Scientist: The target is an IDEAL domain-containing protein from Mesobacillus: MFRHFIASNSFEHKIECFCADRHHAGQVTIQIGDIIELTNERKFIEEQGWYFLICMSDGRHFYLALEDLENYYVSGYLFSLVDLELKVNYCKYKINVALDTGDEATFMEFTCKLMKSRQLKEEIEKHLEHIEA

The starting design is a 92-residue minibinder: SMAKLRELGEQLEAIKAELVAMEPDEDNSEVAKKLISIAKQMKEETDNPKYIAKLDSRIKELENNDHTPHETLFRIATLFQLVLIGIAAALS

Predicted structure:
């Protein structure tokens, strides 16, 4: 669903302080395979915009700016389950075409992409099954 | 207007459902056209230059590629939903 994303890359996210007169910067390291849930709790910070309360698979909680979420998503760092389902289907299609046409470079490229996408898909599926129960 | 933003959100959900139902080799040119149209309508609902730039970048991407994968269109639709939330928040 739209609420859960798995990280395909390791990256550091800077947590900004909401206090304008006191700038406390913190960092959260997000690692490959970490799962982020967007909760329904959100707040508007004057001059900064909307922030969502994030719940990570390891139990950490922090507020994430909507703009940062957008940028991470566009950059290809975050994938939903449906994103991964469609990516797996596309990789399988590209592999089949490469086999039919003898295109070894495309075959090797998309086999690698398929394996990576499958791994992430299995991890987020396992997580979603646990929270459903 | 909020009514327009709600309408665009419903269209985005419908597009995402359509993409999930398609076979990988199905032609998605009509979906791409719908996404371009939605992005242009979203631009009319905001003065925020950051959102306008994000929408223009995706419009350019869609217009320059005849064979955008379904997964890529789905991700663009998801990005548009996030932008829509930001535009709606600015109106409220």
């Amino acid at each position: 669903m739209f609420r859960h994303f798995i990280a395909s890359n390791s990256f550091e996210h800077k947590i900004e302080c909401f206090c304008a007169d006191r700038h406390h910067a913190g960092q959260v390291t997000i690692q490959i395979g970490d799962i982020i849930e967007l909760t329904n709790e959100r707040k508007f910070i004057e001059e900064q915009g909307w922030y969502f309360l994030i719940c990570m698979s390891d139990g950490r909680h922090f507020y994430l700016a909507l703009e940062d979420l957008e940028n991470y998503y566009v950059s290809g760092y975050l994938f939903s389950l449906v994103d991964l389902e469609l990516k797996v289907n596309y990789c399988k299609y590209k592999i089949n075409v490469a086999l039919d046409t003898g295109d070894e470079a495309t075959f090797m490229e998309f086999t690698c992409k398929l394996m990576k996408s499958r791994q992430l898909k299995e991890e987020i599926e396992k997580h979603l099954e646990h929270i459903e129960a | 207007s909020m009514a327009k933003l709600r309408e665009l959100g419903e269209q985005l959900e419908a597009i995402k459902a359509e993409l999930v139902a398609m076979e990988p080799d199905e032609d998605n040119s009509e979906v791409a056209k719908k996404l371009i149209s939605i992005a242009k309508q979203m631009k009319e609902e905001t003065d925020n230059p950051k959102y306008i730039a994000k929408l223009d970048s995706r419009i350019k991407e869609l217009e320059n590629n005849d064979h955008t994968p379904h997964e890529t269109l789905f991700r663009i639709a998801t990005l548009f939903q996030l932008v829509l939330i930001g535009i709606a928040a600015a109106l409220s």

Where do they meet?

Colleague: Mainly along the binder's fourth helix. The target offers a helical stretch from Leu66 to Tyr93, with acidic and hydrophobic side chains, plus nearby aromatics such as Phe2 and Trp50. All structures and binding effects here are computed, not measured, and may be mistaken.

Scientist: The first trial makes Tyr51His, Lys54Gln, Phe74Lys and Arg75Glu. Tyr51 grazes the target, Lys54 pairs with target Glu70, and Phe74 rests on target Val82, Asp83 and Leu86. Arg75 forms a salt bridge with target Asp83 and hydrogen-bonds to the backbone of target Tyr73 and Leu78. Is this variant predicted to bind better?

Colleague: No, far worse. Lys74 pairs with target Asp83, but Glu75 only brushes target Tyr73, and Gln54 trades a salt bridge for a hydrogen bond. Removing two positive charges facing acidic residues may hurt, though no swap is isolated.

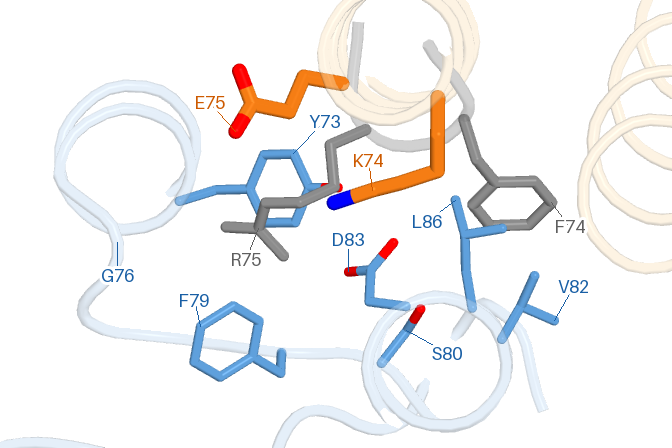
Phe74Lys and Arg75Glu near target Tyr73, Asp83 and Leu86, with old side chains gray, new ones orange and target residues blue. Only one of the repeated predictions is pictured each time, with dashes for its possible hydrogen bonds; the discussion ignores those that don't recur across predictions.

Scientist: Next come Lys54Ser, Phe74Val, Gln81Asn and Leu82Arg. Besides the Lys54 and Phe74 contacts, Gln81 touches target Phe2, and Leu82 nestles among target Phe2, Leu66, Leu69 and Glu70. True or false: predicted binding weakens.

Colleague: True, by a large margin. No reliable placement emerges, so the new contacts are unknown. Arginine in leucine's mostly greasy pocket is one plausible cause.

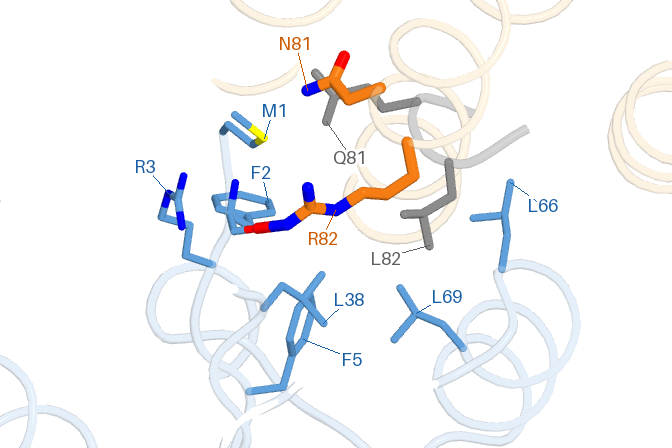
Leu82Arg and Gln81Asn near target Phe2, Leu66 and Leu69.

Scientist: Binder Glu71 lies against target Leu86 and Lys87, close to the like charge of target Asp83. With Glu71Asp, do we lose affinity?

Colleague: No, predicted affinity holds. The shorter acid keeps both contacts and no longer crowds target Asp83, to no evident benefit.

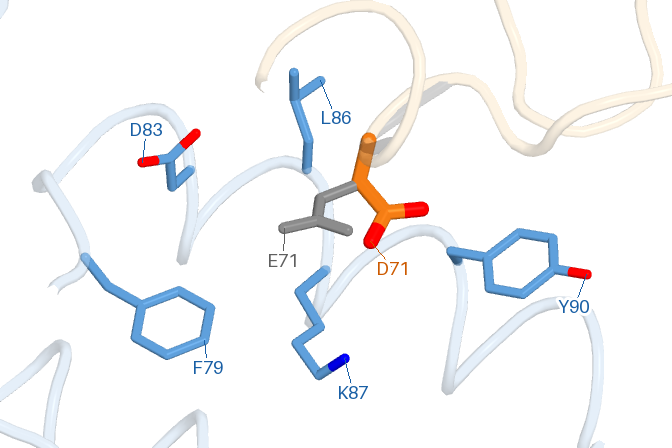
Glu71Asp beside target Asp83, Leu86 and Lys87.

Scientist: Binder Tyr51 skims target Leu66 and Glu70. Is Tyr51Phe affinity-enhancing, affinity-reducing or neutral?

Colleague: Neutral, as modelled. Phe51 makes no lasting contact, so the hydroxyl probably contributes little.

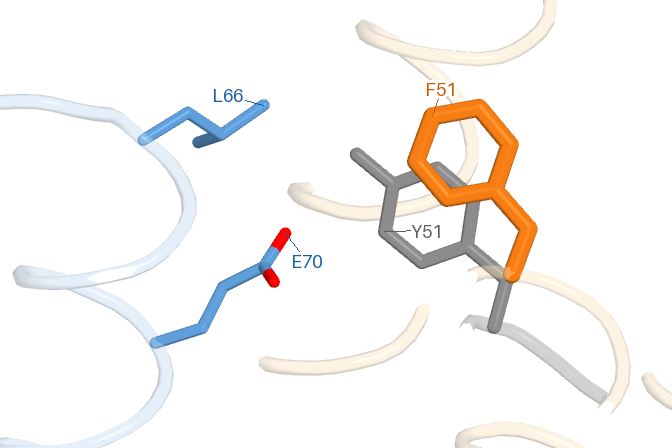
Tyr51Phe with target Leu66 and Glu70.

Scientist: Now Arg75Asn alone, replacing the arginine that links target Asp83 with the Tyr73 and Leu78 backbone. Is that the better binder?

Colleague: No, it is predicted to be far worse. Asn75 still hydrogen-bonds to target Tyr73 but loses target Leu78, Phe79 and Asp83. Arginine's reach and positive charge seem to tie these together, which also fits the result with glutamate.

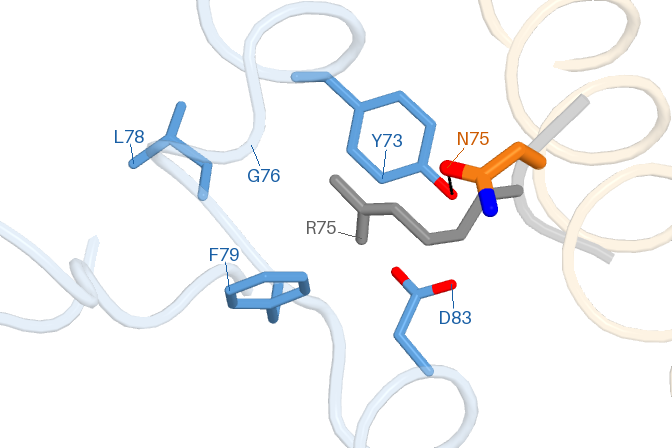
Arg75Asn among target Tyr73, Leu78, Phe79 and Asp83.

Scientist: Asp25, in a binder loop, leans on target Tyr93. True or false: with Asp25Glu, the binder falls behind the incumbent, our best design so far.

Colleague: False; it is expected to bind just as well. Glu25 touches the same ring, so the extra length apparently adds nothing.

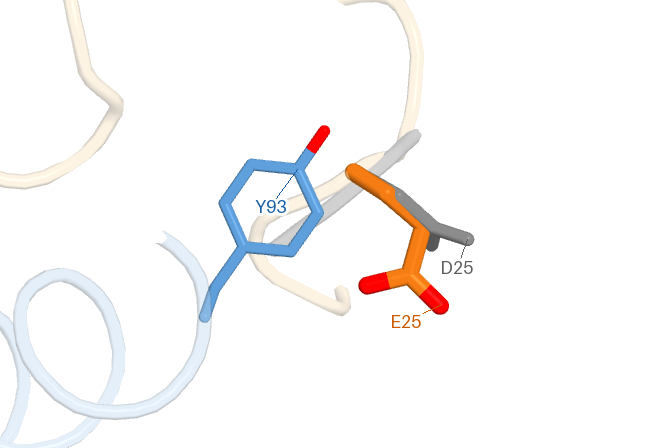
Asp25Glu beside target Tyr93.

Scientist: His70, in the binder's fourth helix, has no persistent target contact. Does His70Asn cost affinity?

Colleague: No, predicted affinity rises, and this becomes the incumbent. Asn70 only grazes target Leu86, so the contacts don't explain the gain.

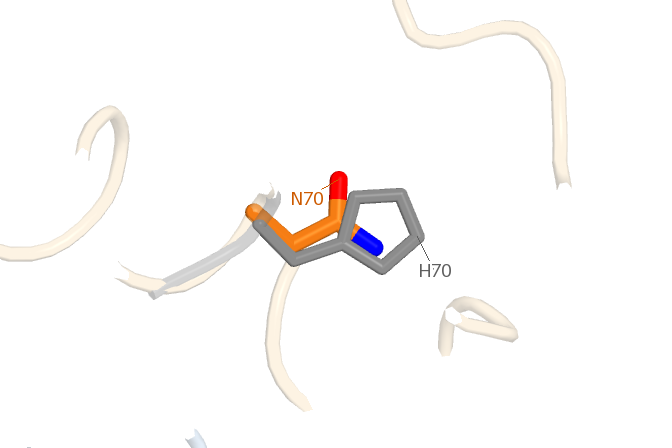
His70Asn, with no target residue close enough to be drawn.

Scientist: Then Tyr51Phe, Glu71Met, Phe74Gly and Ala90Asp. Glu71 meets target Leu86 and Lys87, and Phe74 covers target Val82, Asp83 and Leu86. Tyr51 is marginal, and Ala90 brushes target Trp50. How do you classify the set?

Colleague: Affinity-enhancing in the prediction, and all four swaps carry forward. Met71 adds contact with target Phe79, and Asp90 hydrogen-bonds to target Trp50. Gly74 hardly touches anything, while Lys16, Leu19 and Val20 of the binder's first helix settle against target Val82 and Leu86. Removing the ring may let that helix approach, and methionine may suit the greasy surface, but neither can be credited separately.

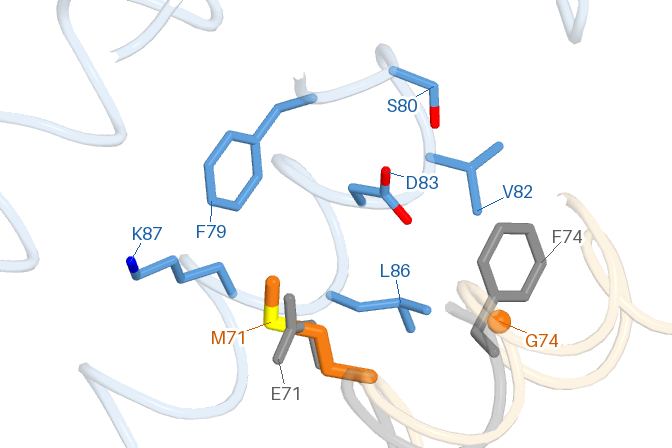
Glu71Met and Phe74Gly near target Phe79, Val82, Leu86 and Lys87.

Scientist: Consider Asp25Trp, Arg58Met, Asn70Tyr and Gln81Ser. Asp25 and Gln81 contact target Tyr93 and Phe2 respectively, while Arg58 and Asn70 skim target Val74 and Leu86. Does this beat the incumbent?

Colleague: No, it is predicted to be comparable. Trp25 and Ser81 keep their partners, Met58 loses touch, and Tyr70 rests on target Leu86 and hydrogen-bonds to target Asn89. Binder Arg75 loses its salt bridge and one backbone bond, so gains and losses may cancel.

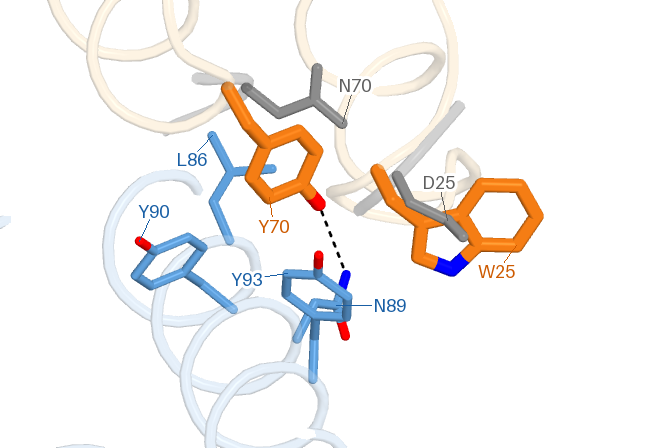
Asn70Tyr and Asp25Trp near target Leu86, Asn89 and Tyr93.

Scientist: Binder Ala89 sits against target Arg42 and Trp50. True or false: Ala89Ile weakens binding.

Colleague: False; computed binding is about the same. Ile89 also reaches target Phe52, but binder Leu82 slips off target Leu66 and Leu69, and binder Asp90 loses its hydrogen bond. The added bulk seems to trade contacts.

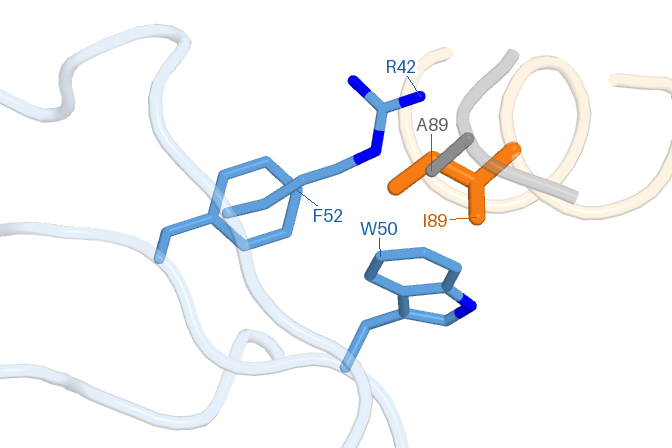
Ala89Ile beside target Arg42, Trp50 and Phe52.

Scientist: Take Asp25Trp, Lys50Tyr, Lys54Asn and Thr78Tyr. Asp25 touches target Tyr93, Lys50 grazes target Glu67, Lys54 pairs with target Glu70, and Thr78 fits against target Phe5 and Tyr73. Do we lose affinity?

Colleague: Yes, predicted affinity falls. Trp25 stays on target Tyr93, Tyr50 has no stable partner, and Asn54 hydrogen-bonds to target Glu70 without the charge pairing. Tyr78 spreads across target Phe2, Tyr73, Ser80 and Val82, leaving Phe5. Lost positive charge or excess bulk could be responsible.

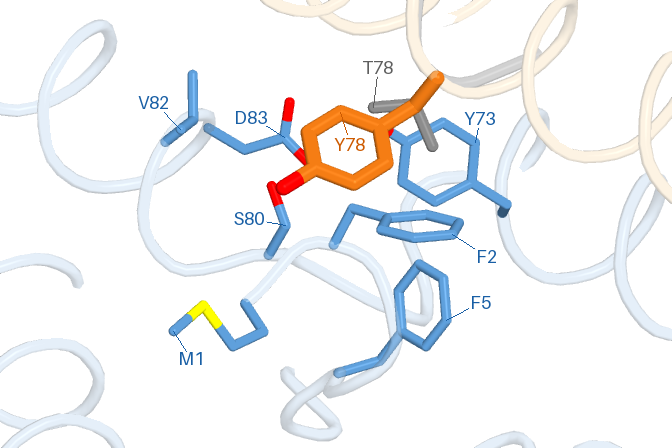
Thr78Tyr among target Phe2, Phe5, Tyr73 and Val82.

Scientist: How would you class Leu79Ile, Gly86Arg, Ala89Pro and Ser92Val? Leu79 lies on target Glu70, Tyr73 and Val74, and Gly86 skims target Trp50 and Leu66. Ala89 meets target Arg42 and Trp50, and Ser92 hydrogen-bonds to that arginine.

Colleague: Predicted neutral. Arg86 forms a salt bridge with target Glu70, which Ile79 no longer touches. Pro89 and Val92 both reach target Phe52, and Val92 makes a backbone hydrogen bond with target Arg3. Losing the hydrogen bonds to target Arg42 and Trp50 may offset those additions.

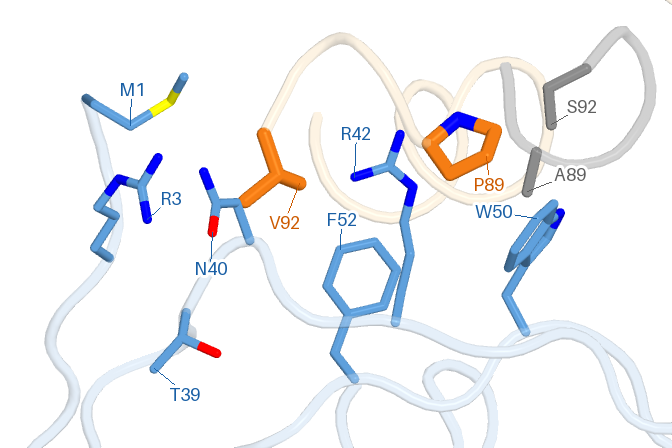
Ser92Val and Ala89Pro near target Arg3, Arg42, Trp50 and Phe52, with the old binder laid onto the new pose.

Scientist: Binder Pro24 rests on target Asn89 and Tyr93. Is Pro24Leu the better binder?

Colleague: No, the prediction is comparable. Leu24 keeps both contacts, while binder Asp25 leaves target Tyr93. This loop appears tolerant.

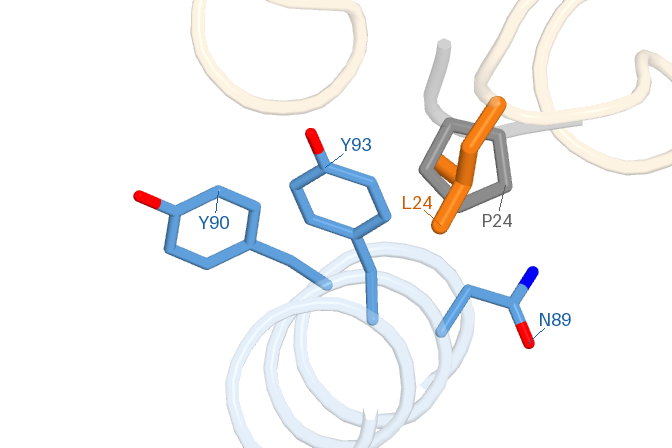
Pro24Leu near target Asn89, Tyr90 and Tyr93.

Scientist: Now Val20Pro, Asp25Glu, Asn70Gln and Ala89Thr. Val20 contacts target Glu85 and Leu86, and Asn70 brushes the latter. Asp25 meets target Tyr93, and Ala89 target Arg42 and Trp50. True or false: this binds less well.

Colleague: False; modelled binding holds. Pro20 adds a backbone hydrogen bond with target Asn89, and Thr89 reaches target Phe52. But binder Met71 leaves target Leu86, binder Leu82 leaves target Leu66, and binder Asp90 loses its bond. It looks like another even exchange.

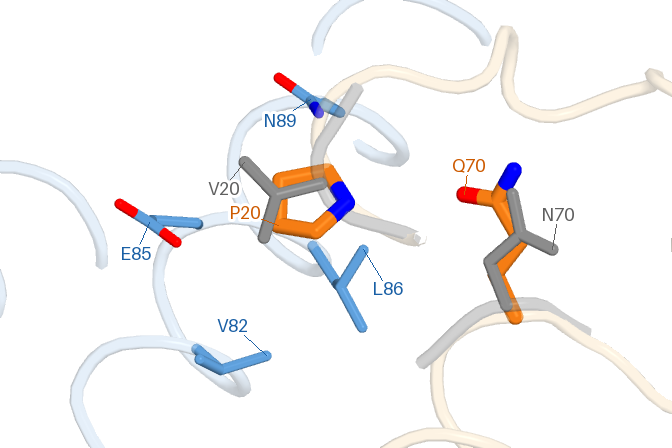
Val20Pro and Asn70Gln near target Glu85, Leu86 and Asn89.

Scientist: What about Asp25Asn, Arg58Ala, Leu82Ala and Gly86Asn? Asp25 touches target Tyr93, Leu82 fills the pocket by target Phe2, Leu66 and Leu69, and Arg58 and Gly86 make only glancing contacts. Does affinity drop?

Colleague: Yes, it is predicted to fall. Asn25 keeps its contact, Ala58 has none, and Asn86 meets target Trp50. Ala82 scarcely reaches the pocket walls. An underfilled pocket is my main suspect, though that swap isn't isolated.

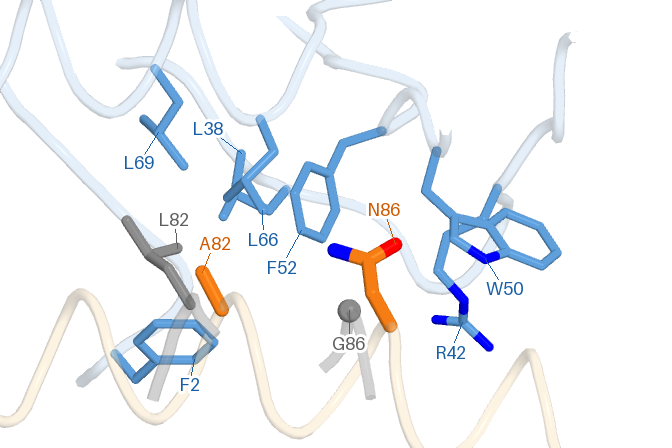
Leu82Ala and Gly86Asn near target Phe2, Trp50, Leu66 and Leu69.

Scientist: Pro24Gly removes the binder ring lying on target Asn89 and Tyr93. Enhancing, reducing or neutral?

Colleague: Neutral, by prediction. Gly24 only grazes target Tyr93, suggesting that proline's contacts contribute little.

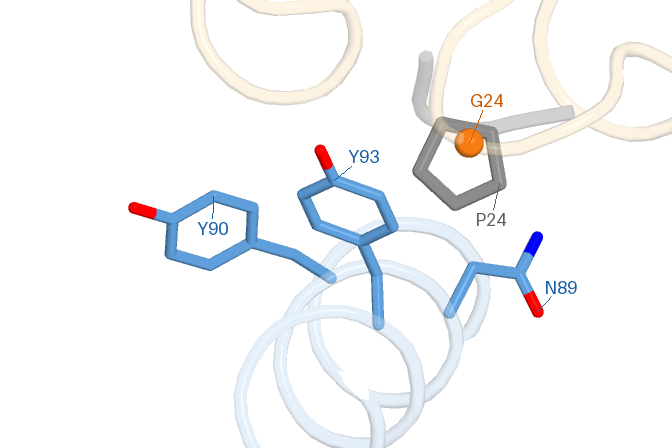
Pro24Gly with target Asn89, Tyr90 and Tyr93.

Scientist: Which design comes out best overall?

Colleague: The one carrying Tyr51Phe, His70Asn, Glu71Met, Phe74Gly and Ala90Asp. It is predicted to bind far better than the start, with a confidently modelled interface.

Its sequence is: SMAKLRELGEQLEAIKAELVAMEPDEDNSEVAKKLISIAKQMKEETDNPKFIAKLDSRIKELENNDHTPNMTLGRIATLFQLVLIGIAADLS

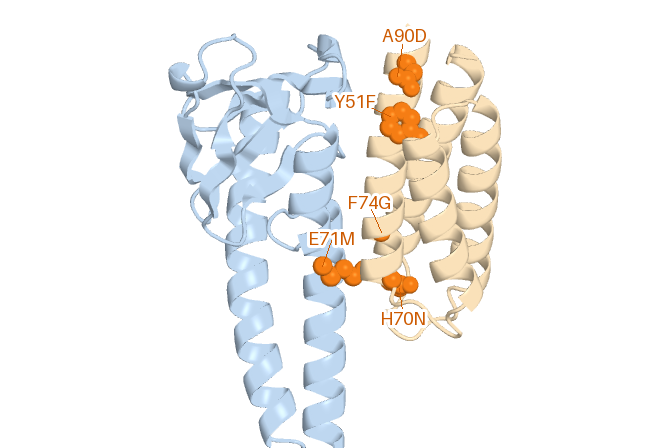
The final complex, with the target pale blue, the binder pale orange and side chains that differ from the start as orange spheres.

Scientist: So what does this target want from a binder?

Colleague: The predictions most clearly favor arginine at binder position 75, facing target Asp83 and the Tyr73 and Leu78 backbone. With evidence only from combined swaps, they also favor a hydrophobic side chain like leucine at 82, filling the pocket by target Phe2, Leu66 and Leu69, and lysine at 54 opposite target Glu70.

Binder Asn70 is preferred to histidine for unclear reasons. Met71 and Gly74 belong to a favored combination in which the first helix covers target Val82 and Leu86. Binder positions 24, 25 and 89 tolerate variety, and extra contacts at 89 bring no predicted gain. Avoid a short or acidic residue at 75, and be wary of a charged or tiny one at 82, or of losing the positive charge at 54.